# Fitting two helices to a DUF4440 domain

How does a binder cover a surface where oily side chains lie among charged ones? Burying hydrophobic groups pays, but a polar group stripped of water needs a new partner. That is the problem at this site, formed largely by β-strands, on a DUF4440 domain-containing protein from Pseudomonadota.

Target sequence: MSKKYSLQQIREVWINAYLNGEVDWLSYLEAPSFFVKKNAELISKADQIAYVERSRTKFPNKRARDVEFRETVKEMQEHKNWATVSGSASFRRNGEIVSQCEFFELWLIVEDRWQIASLCIEDTDRAGER

The starting design is a 90-residue minibinder that meets the site with its first two helices.

Starting sequence: MEDFEDFEELSPEVTEFGRFVFESLLRFLERLKSKSGRGEDFLEYVFEVVGLLLSEFVSEFVSPENRKKYRRFVKELVRKRRRDVLRELR

Folding the sequences together gives this model.
Amino acid sequence: MSKKYSLQQIREVWINAYLNGEVDWLSYLEAPSFFVKKNAELISKADQIAYVERSRTKFPNKRARDVEFRETVKEMQEHKNWATVSGSASFRRNGEIVSQCEFFELWLIVEDRWQIASLCIEDTDRAGER
Amino acid sequence: MEDFEDFEELSPEVTEFGRFVFESLLRFLERLKSKSGRGEDFLEYVFEVVGLLLSEFVSEFVSPENRKKYRRFVKELVRKRRRDVLRELR
């Protein structure tokens, strides 16, 4: 409990849990009041986890999706008890971007461990599409 | 004035959290504005998120009776910071 894993290590577990549908890990790493603000929509922790679980049961073999996640962290500011992370992310199919966004994350130390409290996502496709 | 007193009761740590998150979010907003082409509409949207984040952080320390006063205070704090940012951009 004293010296926890780094924020980046915890973020990697959280991202992989989302991509692989590991809902127990998501529930553990997301604060009780966690929410996602996606464009104009507010998504609760319960709704996000339900979505992930539903996607896992429909696509149990992740290979068949052929979608690759990539991110670029542009800023990570860490304080003793809180942190912010922002950057860009994309999903790719056969090397081509099928979606991309800018993101902002708020992390808090809750019960002596990093837990994500909020995720803000704004889709960005202006420059790549006509 | 009561909104101001409630904020002070929450501690200097809560105030510093608010500034830290707000400044980080403003830097994100500046990048997003240049990429999306959206300006003031996104600013209001992002500031609403700041209010939600501050509310989340301090909800454990504020009784349910005082949460409305706290949310009002957070909105005023966000408005002051928005004004300061717009002044600096002139």
């Amino acid at each position: 409990m004293s010296k926890k894993y780094s924020l980046q290590q915890i973020r990697e577990v959280w991202i992989n849990a989302y991509l692989n549908g590991e809902v127990d890990w998501l529930s553990y790493l997301e604060a009780p009041s966690f929410f996602v603000k996606k464009n104009a929509e507010l998504i609760s922790k319960a709704d996000q986890i339900a979505y992930v679980e539903r996607s896992r049961t429909k696509f149990p073999n992740k290979r068949a999706r052929d979608v690759e996640f990539r991110e670029t962290v542009k800023e990570m500011q860490e304080h003793k008890n809180w942190a912010t992370v922002s950057g860009s992310a994309s999903f790719r199919r056969n090397g081509e971007i099928v979606s991309q966004c800018e993101f902002f994350e708020l992390w808090l130390i809750v019960e002596d461990r990093w837990q994500i409290a909020s995720l803000c996502i704004e889709d960005t496709d202006r420059a790549g599409e006509r | 004035m009561e909104d101001f007193e409630d904020f002070e009761e929450l501690s200097p740590e809560v105030t510093e959290f608010g500034r830290f998150v707000f400044e980080s979010l403003l830097r994100f907003l500046e990048r997003l504005k240049s990429k999306s082409g959206r300006g003031e509409d996104f600013l209001e949207y992002v500031f609403e998120v700041v209010g939600l984040l501050l509310s989340e952080f301090v909800s454990e320390f504020v009784s349910p009776e005082n949460r409305k006063k706290y949310r009002r205070f957070v909105k005023e704090l966000v408005r002051k910071r928005r004004r300061d940012v717009l002044r600096e951009l002139r």

All structures and binding effects here are computed predictions, not laboratory measurements. Each variant is made from the running best and compared with it, and every replacement is in the binder.

## 1. p.Glu16Val/p.Phe28Asn/p.Tyr45Asp

Problem: Can I order p.Glu16Val/p.Phe28Asn/p.Tyr45Asp without worrying about losing binding?

Solution: No, predicted binding drops sharply. In helix 1, Glu16 grazes target Trp82, and Phe28 rests on target Glu102, Phe103 and Phe104. In helix 2, Tyr45 hydrogen-bonds to target Glu122. The variant cannot be placed reliably on the target, and this result alone cannot apportion the blame.

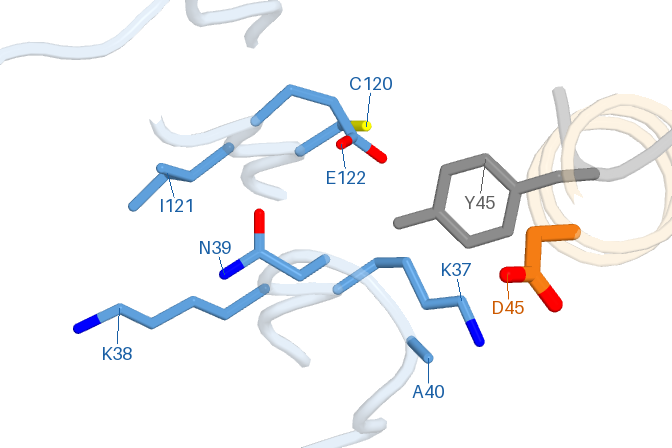
Replacement p.Tyr45Asp near target Lys37 and Glu122, with the old side chain gray, the new one orange and target residues blue. Throughout, dashed lines are the polar contacts of just the one model drawn; some don't hold up in repeat predictions, and the text doesn't count them.

## 2. p.Phe20Val

Problem: Is p.Phe20Val something I'd regret ordering, binding-wise?

Solution: Probably; predicted binding gets worse. From helix 1, Phe20 spans target Gln77, His79, Trp82 and Thr84. Valine touches only Trp82, so it seems too small for this broad patch.

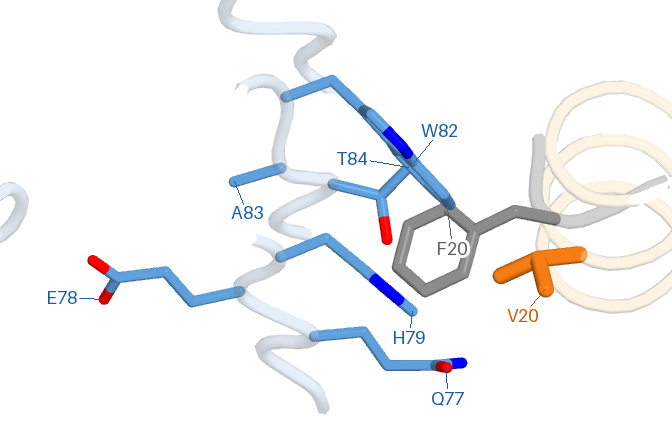
Replacement p.Phe20Val with target Gln77, His79, Trp82 and Thr84.

## 3. p.Glu56Gln

Problem: With p.Glu56Gln, is binding to the target tightened or loosened?

Solution: Seemingly neither, in the prediction. Both side chains reach from helix 2 to hydrogen-bond with target Ser33, which suggests that the charge is dispensable. Binder Glu16 and Phe20 gain contacts with target His79 and Glu78, respectively, without evident benefit. The starting design remains the running best.

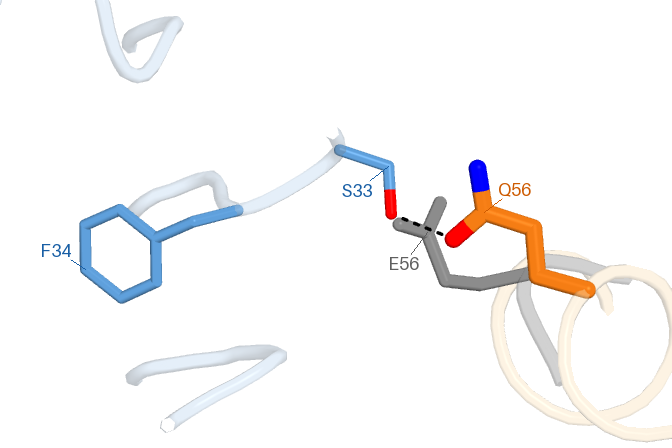
Replacement p.Glu56Gln beside target Ser33 and Phe34.

## 4. p.Phe28Leu

Problem: What's the binding verdict on p.Phe28Leu?

Solution: Unfavorable: much weaker predicted binding. No dependable binding mode emerges. Leucine is hydrophobic too, so the stretch from target Glu102 to Phe104 apparently needs the size or flat face of the ring.

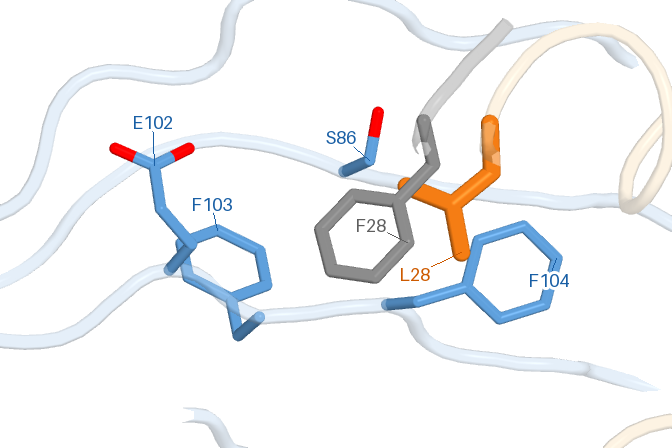
Replacement p.Phe28Leu, overlaid on the earlier design's pose, with target Glu102, Phe103 and Phe104.

## 5. p.Glu16Val

Problem: Does p.Glu16Val hurt the binder's binding?

Solution: Yes, it is predicted to hurt. Glu16 only brushes target Trp82, and valine makes no lasting contact. Binder Glu13 loses hold of target Asn81 and Trp82, and Tyr45 loses its hydrogen bond to target Glu122, although binder Arg38 gains a salt bridge there. Valine is a poor helix former and may unsettle this end of helix 1.

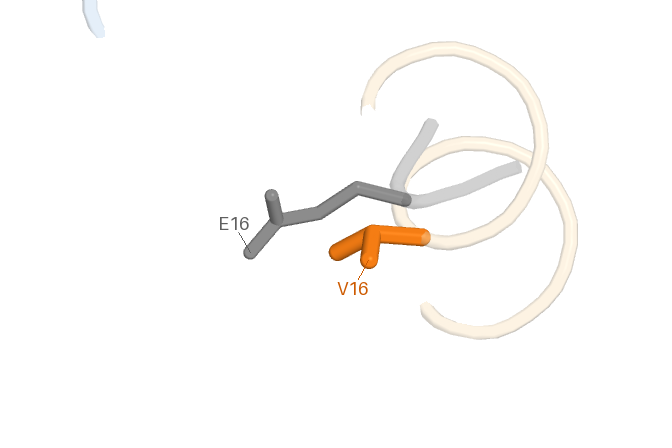
Replacement p.Glu16Val, with no target residue near enough to draw.

## 6. p.Phe20Leu

Problem: Can I order p.Phe20Leu without worrying about losing binding?

Solution: No, binding is expected to drop. Like valine, leucine keeps only target Trp82 from the ring's patch. The binder shifts, and Tyr45 leaves target Glu122 for Phe35. Even a larger aliphatic side chain seems a poor substitute for the ring.

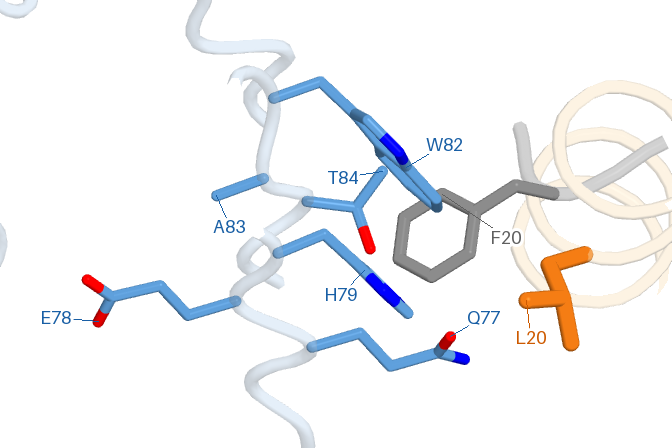
Replacement p.Phe20Leu with target Gln77, His79, Trp82 and Thr84.

## 7. p.Phe28Pro

Problem: Is p.Phe28Pro something I'd regret ordering, binding-wise?

Solution: Probably; predicted binding gets far worse. The variant finds no convincing seat on the target. Proline removes the ring from target Phe104 and its neighbors and may kink helix 1, though the leucine result suggests that losing the ring is enough.

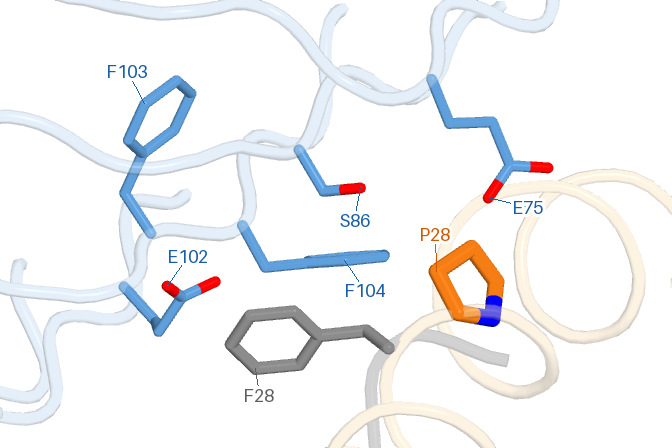
Replacement p.Phe28Pro, overlaid on the earlier design's pose, with target Glu102, Phe103 and Phe104.

## 8. p.Leu53Asp

Problem: With p.Leu53Asp, is binding tightened or loosened?

Solution: Loosened, by the look of the model. Leu53, in helix 2, lies against target Leu106, whereas aspartate meets target Phe35. Binder Leu52 loses Phe35, and Tyr45 loses target Glu122. The likely cost is a charge among oily side chains with nothing to pair it.

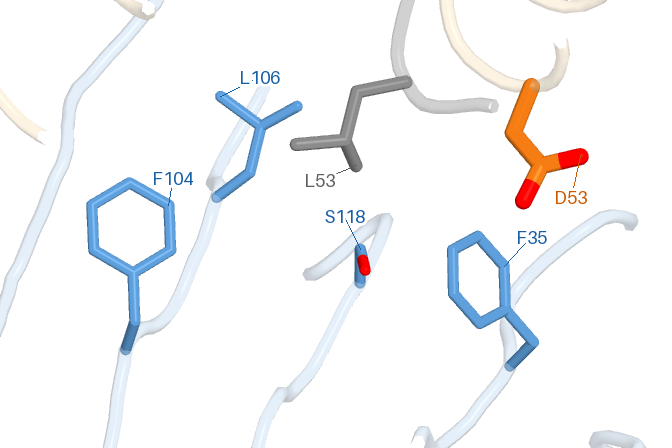
Replacement p.Leu53Asp among target Phe35, Phe104 and Leu106.

## 9. p.Phe61Tyr

Problem: What's the binding verdict on p.Phe61Tyr?

Solution: Favorable: stronger predicted binding. Phe61, in helix 2, has no persistent partner on the target. Tyrosine hydrogen-bonds to the backbone of target Asn81 and Ile109 and nestles against Trp82, Leu108 and Ile109. Its hydroxyl, the only chemical difference, plausibly holds the ring in place. This variant becomes the running best.

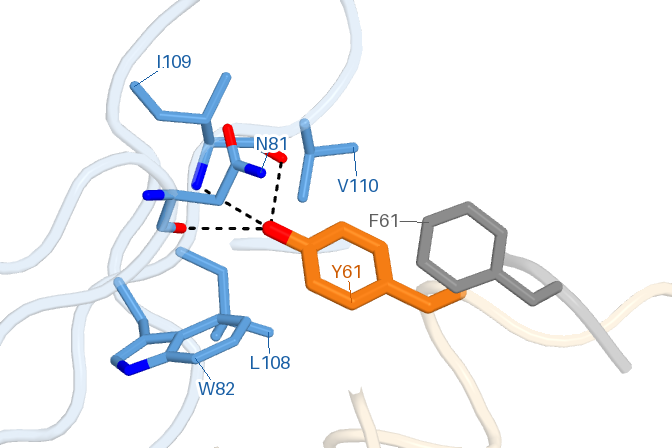
Replacement p.Phe61Tyr, with the old binder overlaid on the variant's pose, near target Asn81, Trp82, Leu108 and Ile109.

## 10. p.Glu16Leu/p.Tyr45Glu/p.Glu60Met

Problem: Does p.Glu16Leu/p.Tyr45Glu/p.Glu60Met hurt binding?

Solution: Yes, predicted binding suffers. In the running best, Glu16 hydrogen-bonds to target His79, Tyr45 to Glu122, and Glu60, in helix 2, to Ser33. These bonds all disappear. Instead, Leu16 touches target Trp82, Glu45 pairs with Lys37, and Met60 lies on Leu108 and Val110. These contacts apparently fail to compensate, but no single replacement can yet be blamed.

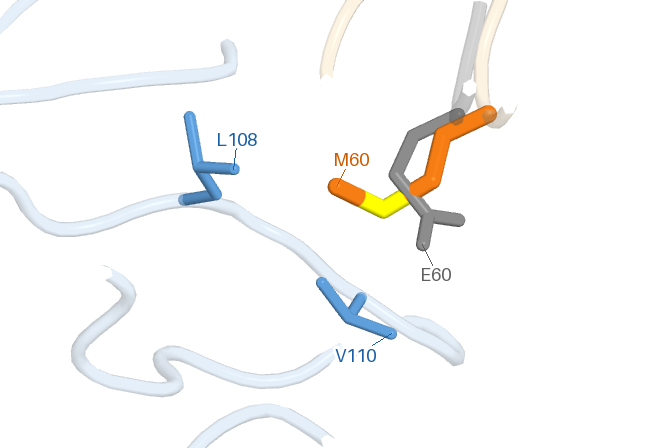
Replacement p.Glu60Met, with the old binder overlaid on the variant's pose, beside target Leu108 and Val110.

## 11. p.Tyr45Glu

Problem: Can I order p.Tyr45Glu alone without worrying about losing binding?

Solution: No, predicted binding drops. Tyrosine lies against target Lys37 and Glu122 and hydrogen-bonds to the latter, while glutamate offers only a salt bridge to Lys37. Binder Glu48 and Leu52 lose Lys37, and Leu53 loses target Phe104. An ion pair competing with water may be poor payment for the ring. This replacement could account for the previous variant's decline.

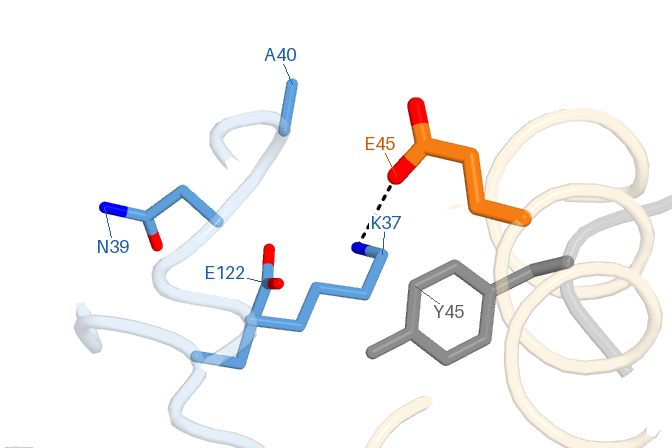
Replacement p.Tyr45Glu near target Lys37 and Glu122.

## 12. p.Phe28Leu

Problem: With Tyr61 in place, is p.Phe28Leu something I'd regret ordering?

Solution: Probably; predicted binding is again far worse. In the running best, Phe28 covers target Ser86 as well as Glu102 to Phe104. With leucine, the binder's placement becomes uncertain, so Tyr61 evidently cannot make up for this ring.

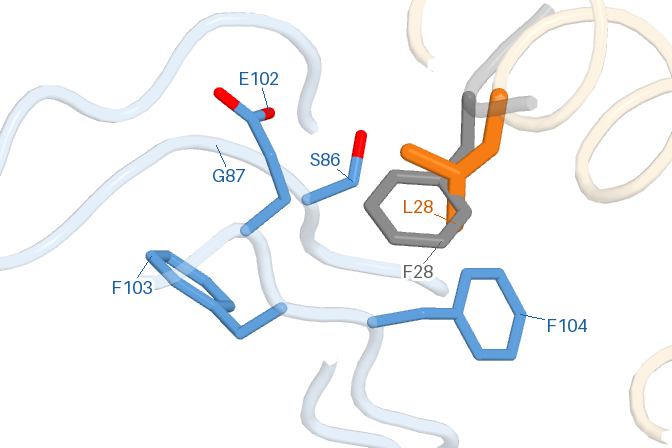
Replacement p.Phe28Leu with target Ser86, Glu102, Phe103 and Phe104.

## 13. p.Leu29Phe/p.Glu56Gln/p.Ser59Glu

Problem: With p.Leu29Phe/p.Glu56Gln/p.Ser59Glu, is binding tightened or loosened?

Solution: Tightened, by the look of the model. Gln56 keeps its hydrogen bond to target Ser33 and adds bonds to the backbone of Ser33 and Ala117. An amide can donate hydrogen bonds, which a carboxylate cannot. Position 29, in helix 1, stays without a steady partner, and position 59, in helix 2, still just skims Ser33.

It is tempting to credit Gln56, but alone it made no difference in the starting design, so the gain belongs to the set. All three replacements enter the running best.

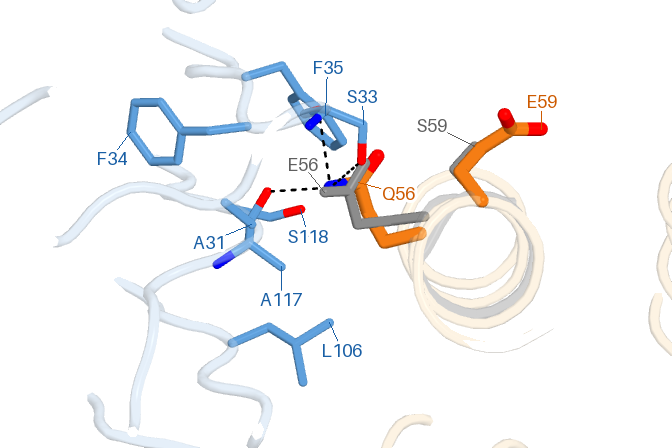
Replacements p.Glu56Gln/p.Ser59Glu near target Ser33, Phe35 and Ala117.

## 14. p.Arg31Phe

Problem: What's the binding verdict on p.Arg31Phe?

Solution: Unfavorable: much weaker predicted binding. Arg31, in helix 1, forms a salt bridge with target Glu75 and a hydrogen bond with Ser86, despite lying near the like-charged Lys74. Phenylalanine keeps only the Lys74 contact. Those polar bonds seem worth far more than relief from the repulsion.

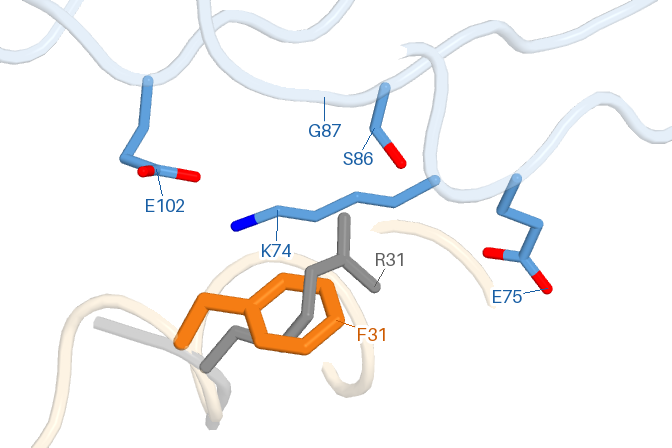
Replacement p.Arg31Phe with target Lys74, Glu75 and Ser86.

## 15. p.Tyr61His

Problem: Does p.Tyr61His hurt binding?

Solution: Yes, the predicted loss is large. Histidine keeps none of tyrosine's contacts with target Asn81, Trp82, Leu108 and Ile109, and binder Glu60 loses its hydrogen bonds to target Ser33. Phenylalanine lacks the hydroxyl and histidine is shorter, so this spot appears to need both a polar tip and the reach to deliver it.

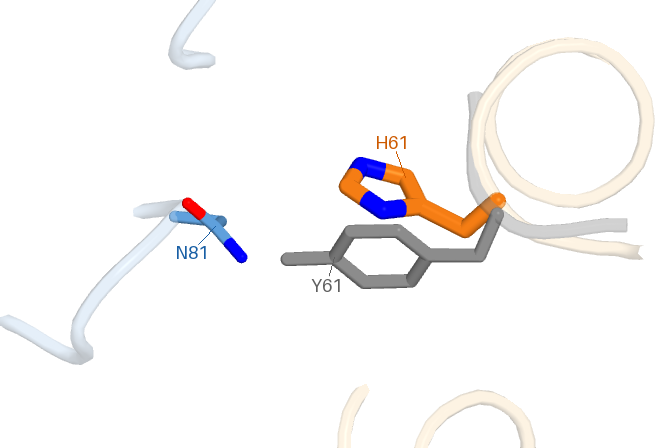
Replacement p.Tyr61His, with the old binder overlaid on the variant's pose, near target Asn81.

## 16. p.Phe28Leu/p.Glu48Thr/p.Glu59Gln

Problem: Can I order p.Phe28Leu/p.Glu48Thr/p.Glu59Gln without worrying about losing binding?

Solution: No, predicted binding falls steeply. Before replacement, Glu48 in helix 2 touches target Lys37 and Glu59 grazes Ser33. Afterward, the model offers no trustworthy arrangement. Leu28 alone has the same effect in earlier designs, so we learn little about its companions.

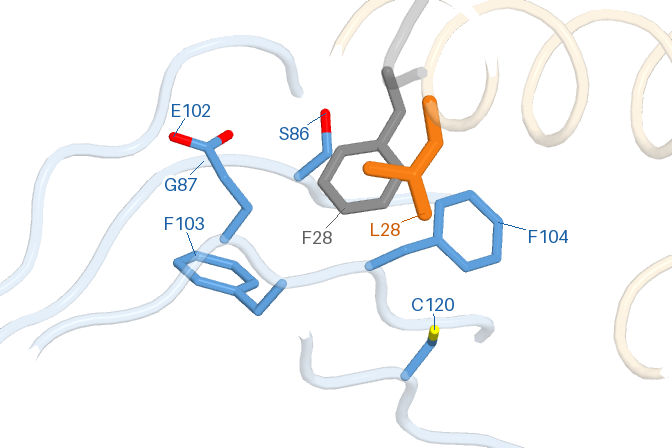
Replacement p.Phe28Leu with target Ser86, Glu102, Phe104 and Cys120.

## 17. p.Leu53Met

Problem: Is p.Leu53Met something I'd regret ordering, binding-wise?

Solution: No, it improves predicted binding. Methionine touches target Phe104 and Leu106 just as leucine does, so its own contacts do not explain the gain. Nearby, binder Val49 reaches target Cys120, Gln56 bonds to Ser118 and Glu60 meets Val110, while Tyr45 stops resting against Glu122. A flexible, still hydrophobic side chain may let helix 2 settle better. The replacement is kept.

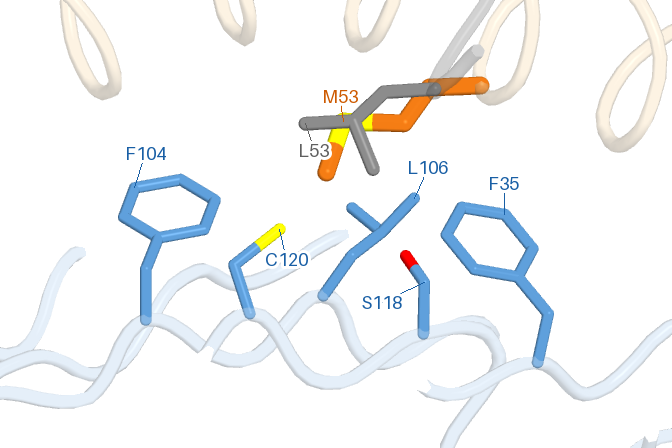
Replacement p.Leu53Met among target Phe35, Phe104, Leu106 and Cys120.

## What this target wants

The best design overall is this last variant, which carries p.Leu29Phe/p.Leu53Met/p.Glu56Gln/p.Ser59Glu/p.Phe61Tyr. It is predicted to bind far better than the start, with a confidently modelled interface.

Final sequence: MEDFEDFEELSPEVTEFGRFVFESLLRFFERLKSKSGRGEDFLEYVFEVVGLMLSQFVEEYVSPENRKKYRRFVKELVRKRRRDVLRELR

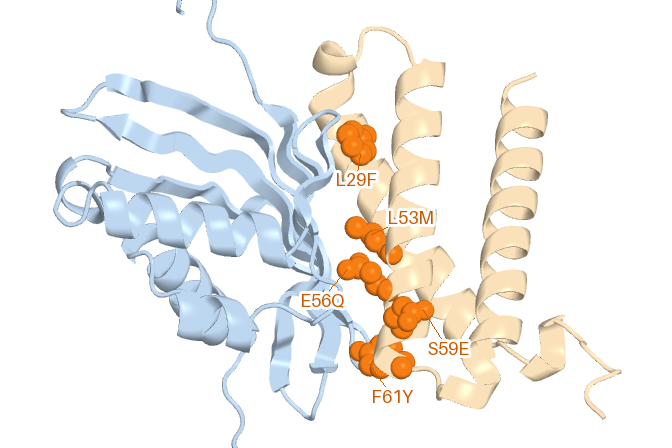
The whole final complex, with the target pale blue, the binder pale orange and side chains that differ from the start as orange spheres.

On helix 1, the predictions favor aromatic rings with polar support. Phe28, over target Glu102 to Phe104, tolerates none of the replacements tried, and Phe20 covers the patch around target His79 and Trp82. Arg31 supplies a positive charge for target Glu75 and a hydrogen bond for Ser86. Glu16, which bonds to target His79, is worth keeping.

On helix 2, they favor Tyr61 reaching the target backbone at Asn81 and Ile109, Tyr45 bonding to Glu122, and a flexible hydrophobic Met53 against Phe104 and Leu106. Polar Gln56 and Glu60 suit the region around target Ser33, though neither is shown to help by itself.

The predictions argue against aliphatic substitutes at 20 or 28, valine at 16, phenylalanine at 31, acids at 45 or 53, and histidine at 61. They favor covering the target's oily patches fully while giving its polar groups, backbone included, a partner.